Researcher: The target is a putative toxin-antitoxin system toxin component of the PIN family, from bacteria.

Target sequence: MRTLVLDTNVLVSGILSEHGPPGWIVDLVMARELATAYDSRIIAEYRDVLARTELKLSPERVNRVLFAIQDAGVLVTPLPWPVALPDADDEPFLASAKAAGAPLVTGNLRHYPTASRCGVTVLSPRQFLETLRDRPGGQRGPGAGDMR

Starting nanobody, numbered sequentially: QVQLVESGGGLVQPGGSLRLSCAASGSTLRTLRMGWYRQAPGKQRELVAHITSDGNTDYADSVKGRFTISRDNAKNTVYLQMNSLKPEDTAVYYCNERSYEVSLDGSGIITFYDSWGQGTQVTVSS

Here is the predicted structure of the unmutated complex.
């Protein structure tokens, strides 16, 4: 089972728009085919954003989404991020992705400049779905260039 | 391969009711959601209602309180009960299923399917 960190914009977009890549990702999370990694700040942000009245989501639906994320997910306790981001509120997502050894999936790659990623793979929703169509992992040991 | 078989369309007077059915025949795929879309002449196809595998339902504002989507998991069939029909509900109604399969070879590869029925006409005419 593949693990990812979901930027809030992907979660919201996937709930509100059923036809795009975010919708497929959220559907797979709800089906327990994907594991989400998160820290306490991320889950609190999910709860706050999903409860906003303009989204018109029932409390029952919000609770089902948050339960599915936590039921199959991984709570992490990440270290502080060593570099500044354009928006400091984005730090939990990178930090949690690092702690989990998982990609961060975001609809807004510009929020995570390459120089600030510190080895975290940052993908668009479409890019992430493409990785599900390939074999997960399979790296060789260190120093080997052998491509069996 | 999933085939979606729609039924229940027809001609009805304003205020009347219809029940649409959509069955996924021969399917071995895992279903993420099923639903109904409609397209009136000269208009874009729009969501009417959908139901997810965990039972979440969602409706277009224009049909809330009048239409009800339900699912029979044993038959892999979705129903749309349409009450209090109005002339503006006149459209071709399409069934849709979003599904997937996980490779049996242990690779973890996921293949996605977005399947559509051929449509059934609903006409509400005074």
């Amino acid at each position: 089972m593949r693990t990812l960190v979901l930027d809030t914009n992907v979660l919201v977009s996937g709930i509100l728009s059923e036809h795009g890549p975010p919708g497929w990702i959220v559907d797979l999370v709800m089906a327990r085919e994907l594991a989400t990694a998160y820290d306490s700040r991320i889950i609190a942000e999910y709860r706050d954003v999903l409860a906003r009245t303009e989204l018109k989501l029932s409390p029952e639906r919000v609770n089902r989404v948050l339960f599915a994320i936590q039921d199959a997910g991984v709570l992490v306790t990440p270290l502080p991020w060593p570099v500044a981001l354009p928006d400091a509120d984005d730090e939990p997502f990178l930090a949690s992705a690092k702690a989990a050894g998982a990609p961060l999936v975001t609809g807004n790659l510009r929020h995570y400049p390459t120089a600030s990623r510190c080895g975290v793979t940052v993908l668009s929703p479409r890019q992430f779905l493409e990785t599900l169509r390939d074999r997960p992992g399979g790296q060789r040991g260190p120093g080997a260039g052998d491509m069996r | 391969q999933v085939q979606l078989v729609e039924s229940g369309g027809g001609l009805v007077q304003p205020g009347g009711s219809l029940r649409l059915s959509c069955a996924a025949s021969g399917s071995t795929l895992r279903t993420l959601r099923m639903g109904w879309y409609r397209q009136a002449p000269g208009k874009q196809r729009e969501l009417v209602a959908h139901i997810t595998s965990d039972g979440n339902t969602d409706y277009a504002d224009s049909v809330k309180g009048r239409f009800t989507i339900s699912r029979d998991n044993a038959k892999n069939t979705v129903y749309l009960q349409m009450n209090s029909l109005k002339p503006e509900d006149t459209a071709v109604y399409y069934c849709n299923e979003r599904s997937y399969e996980v490779s049996l070879d242990g690779s973890g590869i996921i293949t996605f399917y977005d399947s559509w029925g051929q449509g059934t006409q609903v006409t509400v005419s005074s």

Modeller: All structures and effects on binding here are computed predictions, not laboratory measurements.

Researcher: What do R30Y in CDR1 and S107E in CDR3 do together?

Modeller: They are predicted to be very damaging. The binder's Arg30 forms a salt bridge with target Glu33, while Ser107 only grazes target Arg135 and Pro136. The mutant has no reliable placement. Tyrosine cannot supply that positive charge, a plausible cause, though neither swap is tested alone.

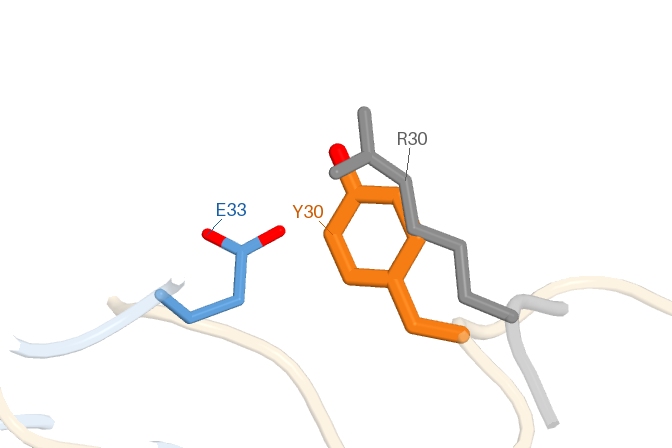
R30Y near target Glu33, with the mutant laid onto the earlier pose, the old side chain gray, the new one orange and target residues blue. Here and below, any dashes link polar atoms that lie close in one sampled model; the text goes by what most predictions agree on, which may be fewer bonds.

Researcher: How about S99N in CDR3?

Modeller: It ranks worse. Serine and asparagine both just brush target Trp24, so the contacts don't explain the drop.

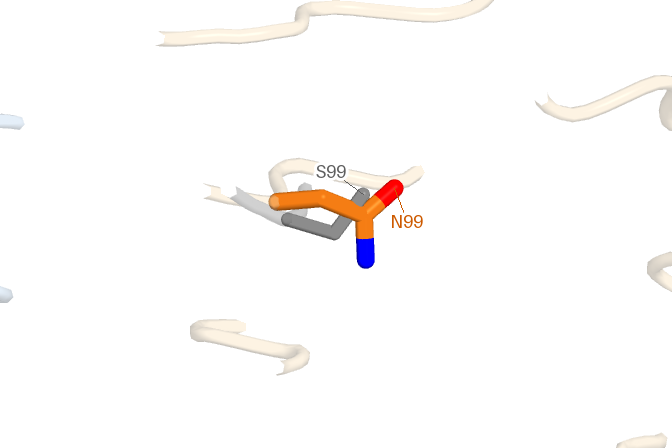
S99N, with no target residue close enough to be drawn.

Researcher: And I110W with F112D, further along CDR3?

Modeller: That pair is expected to hurt badly. Ile110 makes a backbone hydrogen bond with target Leu132, and Phe112 nestles against the target's Trp24, Leu28, Leu129 and Arg133. No dependable pose emerges for the mutant. A charged aspartate probably suits that largely hydrophobic patch poorly, although the bulky tryptophan may also contribute.

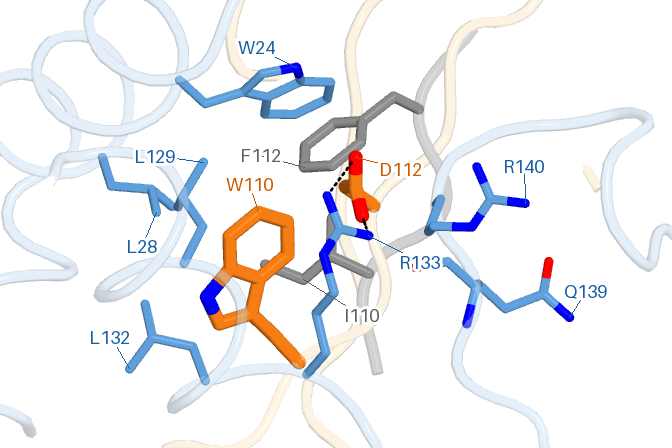
I110W and F112D, with target Trp24, Leu28, Leu129, Leu132 and Arg133.

Researcher: What happens with N56Y in CDR2?

Modeller: It is predicted to be advantageous and becomes the working design. Asn56 hydrogen-bonds to target Arg64, whereas tyrosine lies against target Arg61. The pose shifts, and the binder's Asp54 gains a backbone hydrogen bond to Arg64. An aromatic ring offers a broad surface for arginine's long side chain, which may explain the gain.

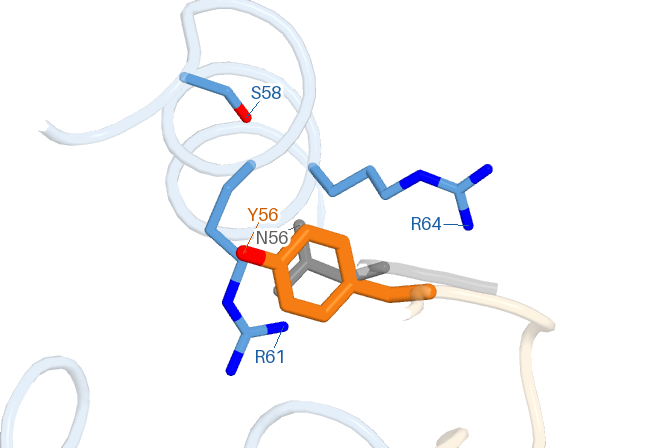
N56Y, with target Ser58, Arg61 and Arg64.

Researcher: What about L32N in CDR1 with D105Y in CDR3?

Modeller: The mutant ranks far worse. Leu32 rests against the target's Trp24, Asp27 and Leu28, but asparagine keeps only Asp27. The binder shifts and loses Asp54's backbone bond to target Arg64. Position 105 has no lasting contact either way, so lost hydrophobic contact at 32 is the likelier cause.

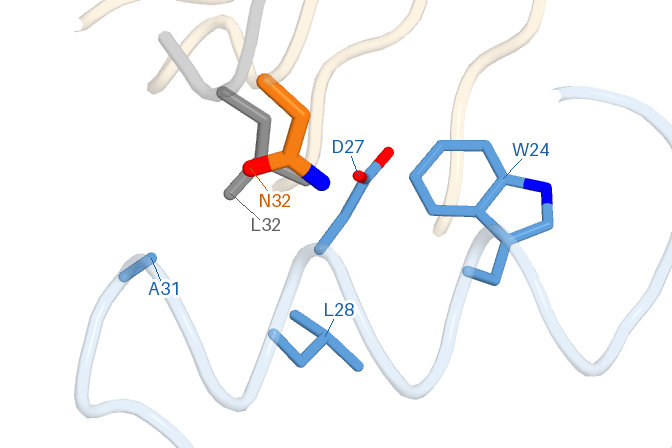
L32N, with target Trp24, Asp27, Leu28 and Ala31.

Researcher: Suppose Y56V is combined with Y100H in CDR3?

Modeller: That is predicted to be very harmful. Tyr56 leans on target Arg61, and Tyr100 both touches and hydrogen-bonds to target Glu33. With smaller side chains at both positions, the binder cannot be placed with confidence. Either loss could be responsible.

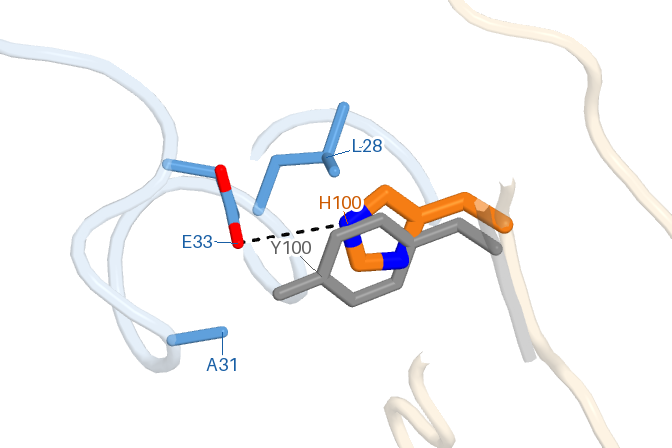
Y100H, with target Leu28, Ala31 and Glu33.

Researcher: How does E101R, a charge reversal in CDR3, fare?

Modeller: It is predicted to be harmless, ranking about the same, and is not kept. Neither side chain holds a steady target contact. Elsewhere, binder Asp114 settles against target Trp24, while binder Asp58 approaches the like-charged target Glu18.

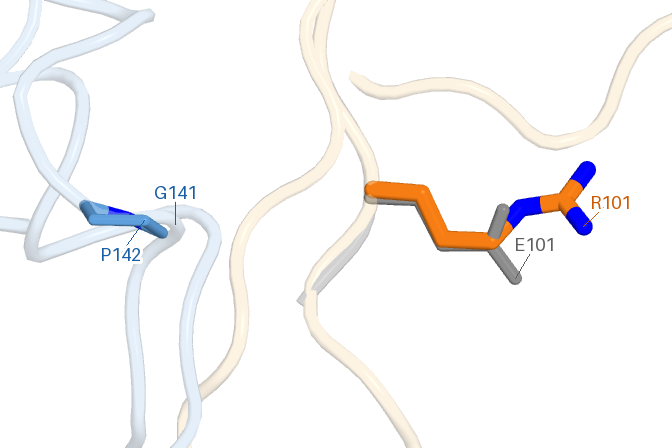
E101R, with target Gly141 and Pro142.

Researcher: And L32R by itself?

Modeller: It is expected to hurt a great deal. Leucine's contacts with target Trp24, Asp27 and Leu28 give way to a faint touch on Asp27 and Ala31. The pose moves, and binder Asp54 again loses its backbone bond to Arg64. Despite the nearby acid, this spot seems to need a nonpolar side chain.

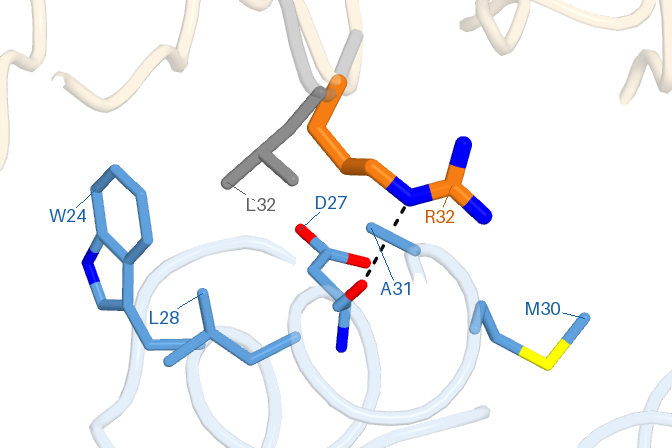
L32R, with target Trp24, Asp27, Leu28, Met30 and Ala31.

Researcher: What comes of Y56I with D105G?

Modeller: This mutant ranks worse. Isoleucine keeps tyrosine's contact with target Arg61 and adds Arg64, while position 105 stays disengaged. New salt bridges even join binder Asp58 to target Arg61 and binder Asp61 to target Lys56. These contacts don't account for the decline.

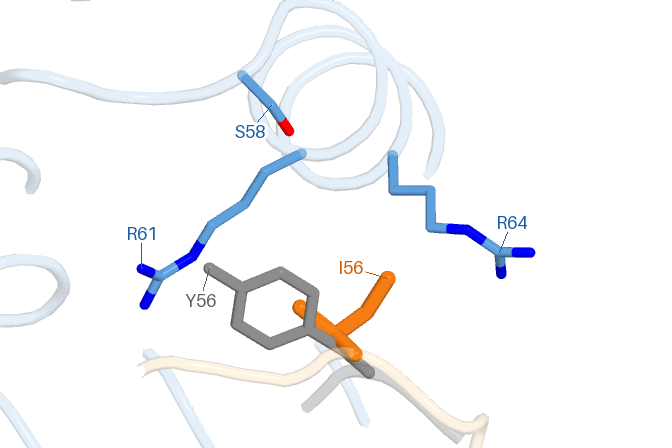
Y56I, with target Ser58, Arg61 and Arg64.

Researcher: How about D54S in CDR2 with G108V in CDR3?

Modeller: They are predicted to be severely damaging. Asp54 holds target Arg64 through a salt bridge and a backbone hydrogen bond, and Gly108 skims target Leu132. The mutant's position is uncertain. Serine lacks the charge, and valine could crowd or stiffen the loop, but the effects cannot be separated.

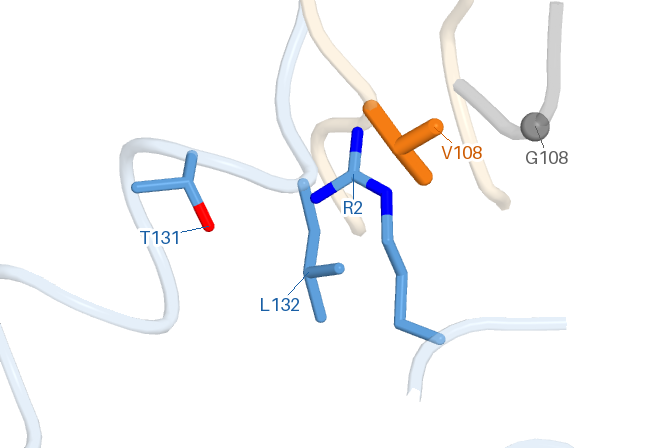
G108V, with the mutant laid onto the earlier pose, near target Arg2, Thr131 and Leu132.

Researcher: And S107Y with I109V, both in CDR3?

Modeller: They are predicted to be tolerated, with no clear gain, so the working design stands. Tyrosine reaches target Arg135 and Pro136, where serine has no steady partner. Valine keeps isoleucine's contact with target Arg133 and trades Asp134 for Arg135, and binder Arg33 meets target Glu18. Extra contact alone need not improve a design.

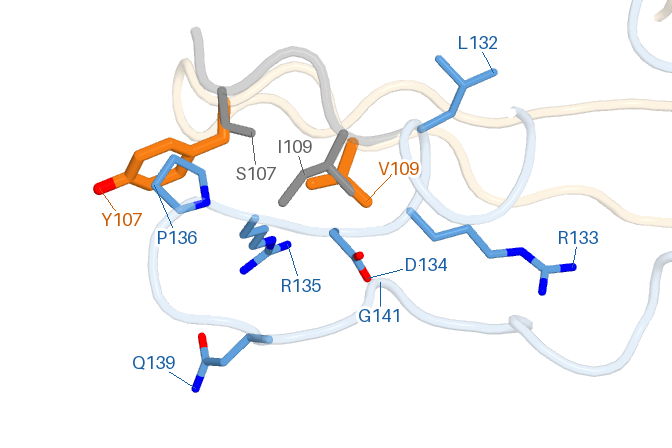
S107Y and I109V, with target Arg133, Asp134, Arg135 and Pro136.

Researcher: What about R33Y in CDR1 with D114E in CDR3?

Modeller: The pair ranks much worse. Arg33 forms a salt bridge with target Asp27, though it also sits near the like-charged Arg61. Tyrosine merely grazes target Glu18, His19 and Asp27. Position 114 goes from slight contacts to a hydrogen bond with target His19, which apparently cannot offset the missing salt bridge.

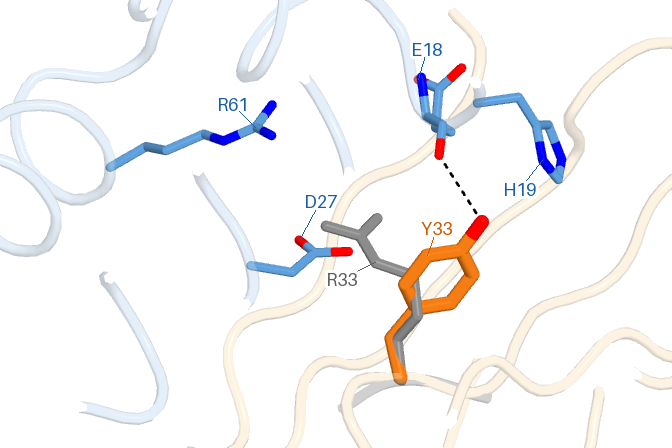
R33Y, with target Glu18, His19, Asp27 and Arg61.

Researcher: What do I109G and I110L do in CDR3?

Modeller: They are expected to help, and both enter the working design. Glycine gives up isoleucine's close contact with target Arg133 and Asp134. Leu110 retains the backbone hydrogen bond to target Leu132 and now also presses against that residue, as does binder Phe112. A snugger hydrophobic fit may be the reason, though neither swap is isolated.

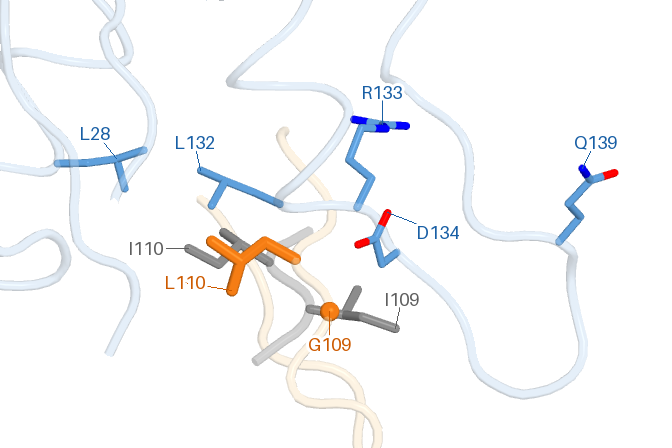
I109G and I110L, with target Leu28, Leu132, Arg133 and Asp134.

Researcher: And T28I in CDR1 with S53P in CDR2?

Modeller: This pair is predicted to be helpful, and both swaps are carried forward. Position 28 has no steady contact before or after. Ser53 only brushes target Ala31, whereas proline fits against Asp27, Met30 and Ala31. Binder Asp54 gains contact with Met30 and a salt bridge to Arg61, and Tyr56 reaches target Glu60. Proline's rigid, nonpolar ring may seat CDR2 on the helix, but a contribution from Ile28 remains possible.

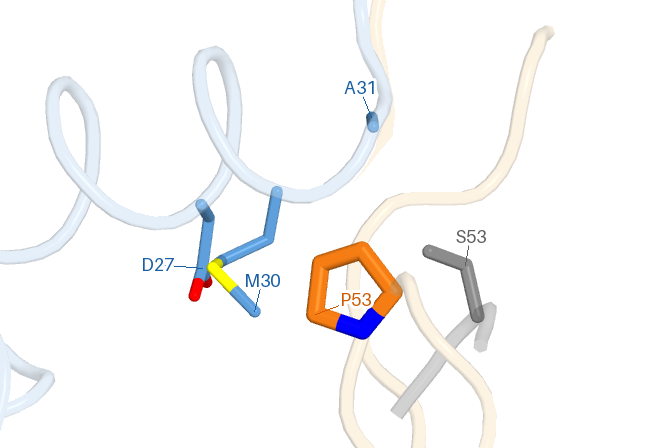
S53P, with target Asp27, Met30 and Ala31.

Researcher: How do L32F and R33K fare in CDR1?

Modeller: They are predicted to be strongly damaging. Phenylalanine keeps leucine's partners and adds target Ala31. Lysine preserves Arg33's salt bridges to target Glu18 and Asp27, but not its close fit against Glu18. Despite gains elsewhere, binder Pro53 loses Asp27, Met30 and Ala31. Perhaps the larger ring displaces CDR2, or lysine supports it less well.

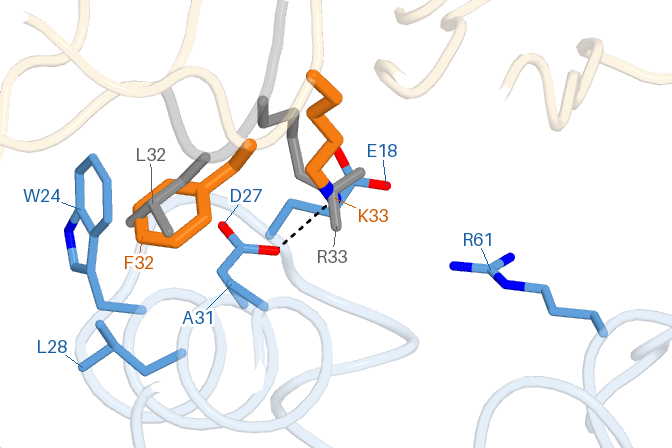
L32F and R33K, with target Glu18, Trp24, Asp27, Leu28 and Ala31.

Researcher: What about R33N alone?

Modeller: It ranks far worse. Arginine bridges the target's Glu18 and Asp27, and with asparagine no trustworthy pose is found. A short, neutral side chain presumably cannot serve both acids.

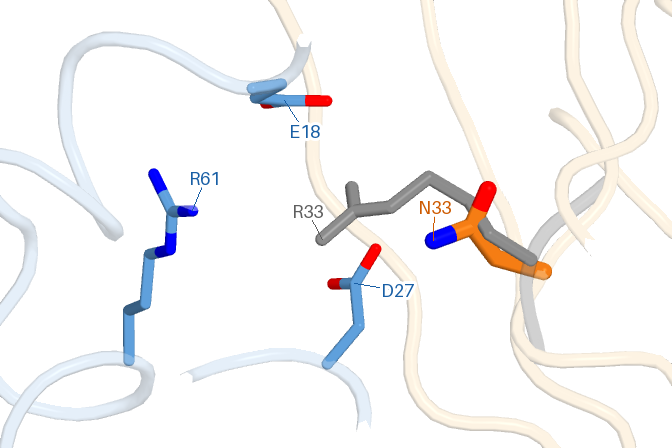
R33N, with target Glu18, Asp27 and Arg61.

Researcher: And G109Y?

Modeller: It is predicted to be tolerated but brings no advantage, so glycine stays. Tyrosine lies against target Arg133 and Asp134, which glycine hardly reaches. Those contacts seem to matter little.

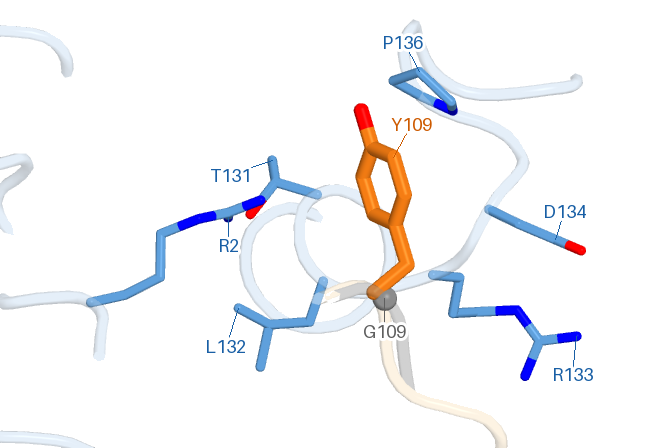
G109Y, with target Leu132, Arg133 and Asp134.

Researcher: What does Y56N, restoring the starting residue, do?

Modeller: It is expected to hurt considerably. Tyr56 now hydrogen-bonds to target Ser58 and lies along Glu60, Arg61 and Arg64, while asparagine keeps only Arg64. Binder Asp58 gains a salt bridge to Arg61, but Pro53 loses its helix contacts. Tyrosine therefore appears to steady CDR2 as a whole.

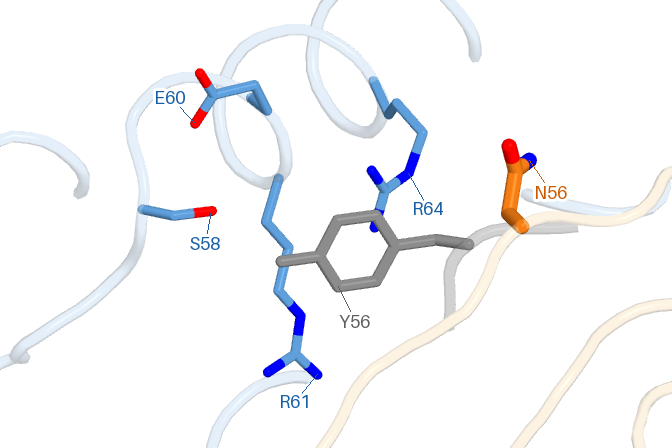
Y56N, with target Ser58, Glu60, Arg61 and Arg64.

Researcher: Which design comes out best overall?

Modeller: The one carrying T28I, S53P, N56Y, I109G and I110L. It ranks far better than the start, with a confidently predicted interface.

Final sequence: QVQLVESGGGLVQPGGSLRLSCAASGSILRTLRMGWYRQAPGKQRELVAHITPDGYTDYADSVKGRFTISRDNAKNTVYLQMNSLKPEDTAVYYCNERSYEVSLDGSGGLTFYDSWGQGTQVTVSS

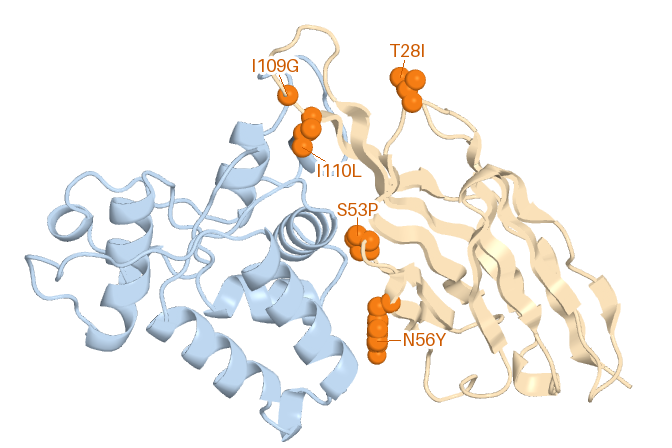
The whole final complex, with the target pale blue, the binder pale orange and side chains that differ from the start as orange spheres.

Researcher: So what does this target want from a binder?

Modeller: The predictions favor hydrophobic cover for the target's Trp24, Leu28, Leu129 and Leu132, shared among binder Leu32, Leu110 and Phe112, with a backbone hydrogen bond from position 110 to Leu132. Around that patch they favor complementary charges: binder Arg33 at Glu18 and Asp27, Arg30 at Glu33, and Asp54 at Arg61 and Arg64. Binder Arg98 also pairs with Asp27, though it is never varied, and Tyr100 hydrogen-bonds to Glu33. In CDR2, the preference is for tyrosine at 56 beside the target's arginines, and probably proline at 53 against Met30 and Ala31.

The evidence is most direct for Leu32, Arg33 and Tyr56, since each is swapped alone, while positions 101 and 109 appear permissive. The predictions argue against polar or charged side chains on the hydrophobic patch, removal of those salt bridges, asparagine at 99, and swaps that pull CDR2 off the target's helix.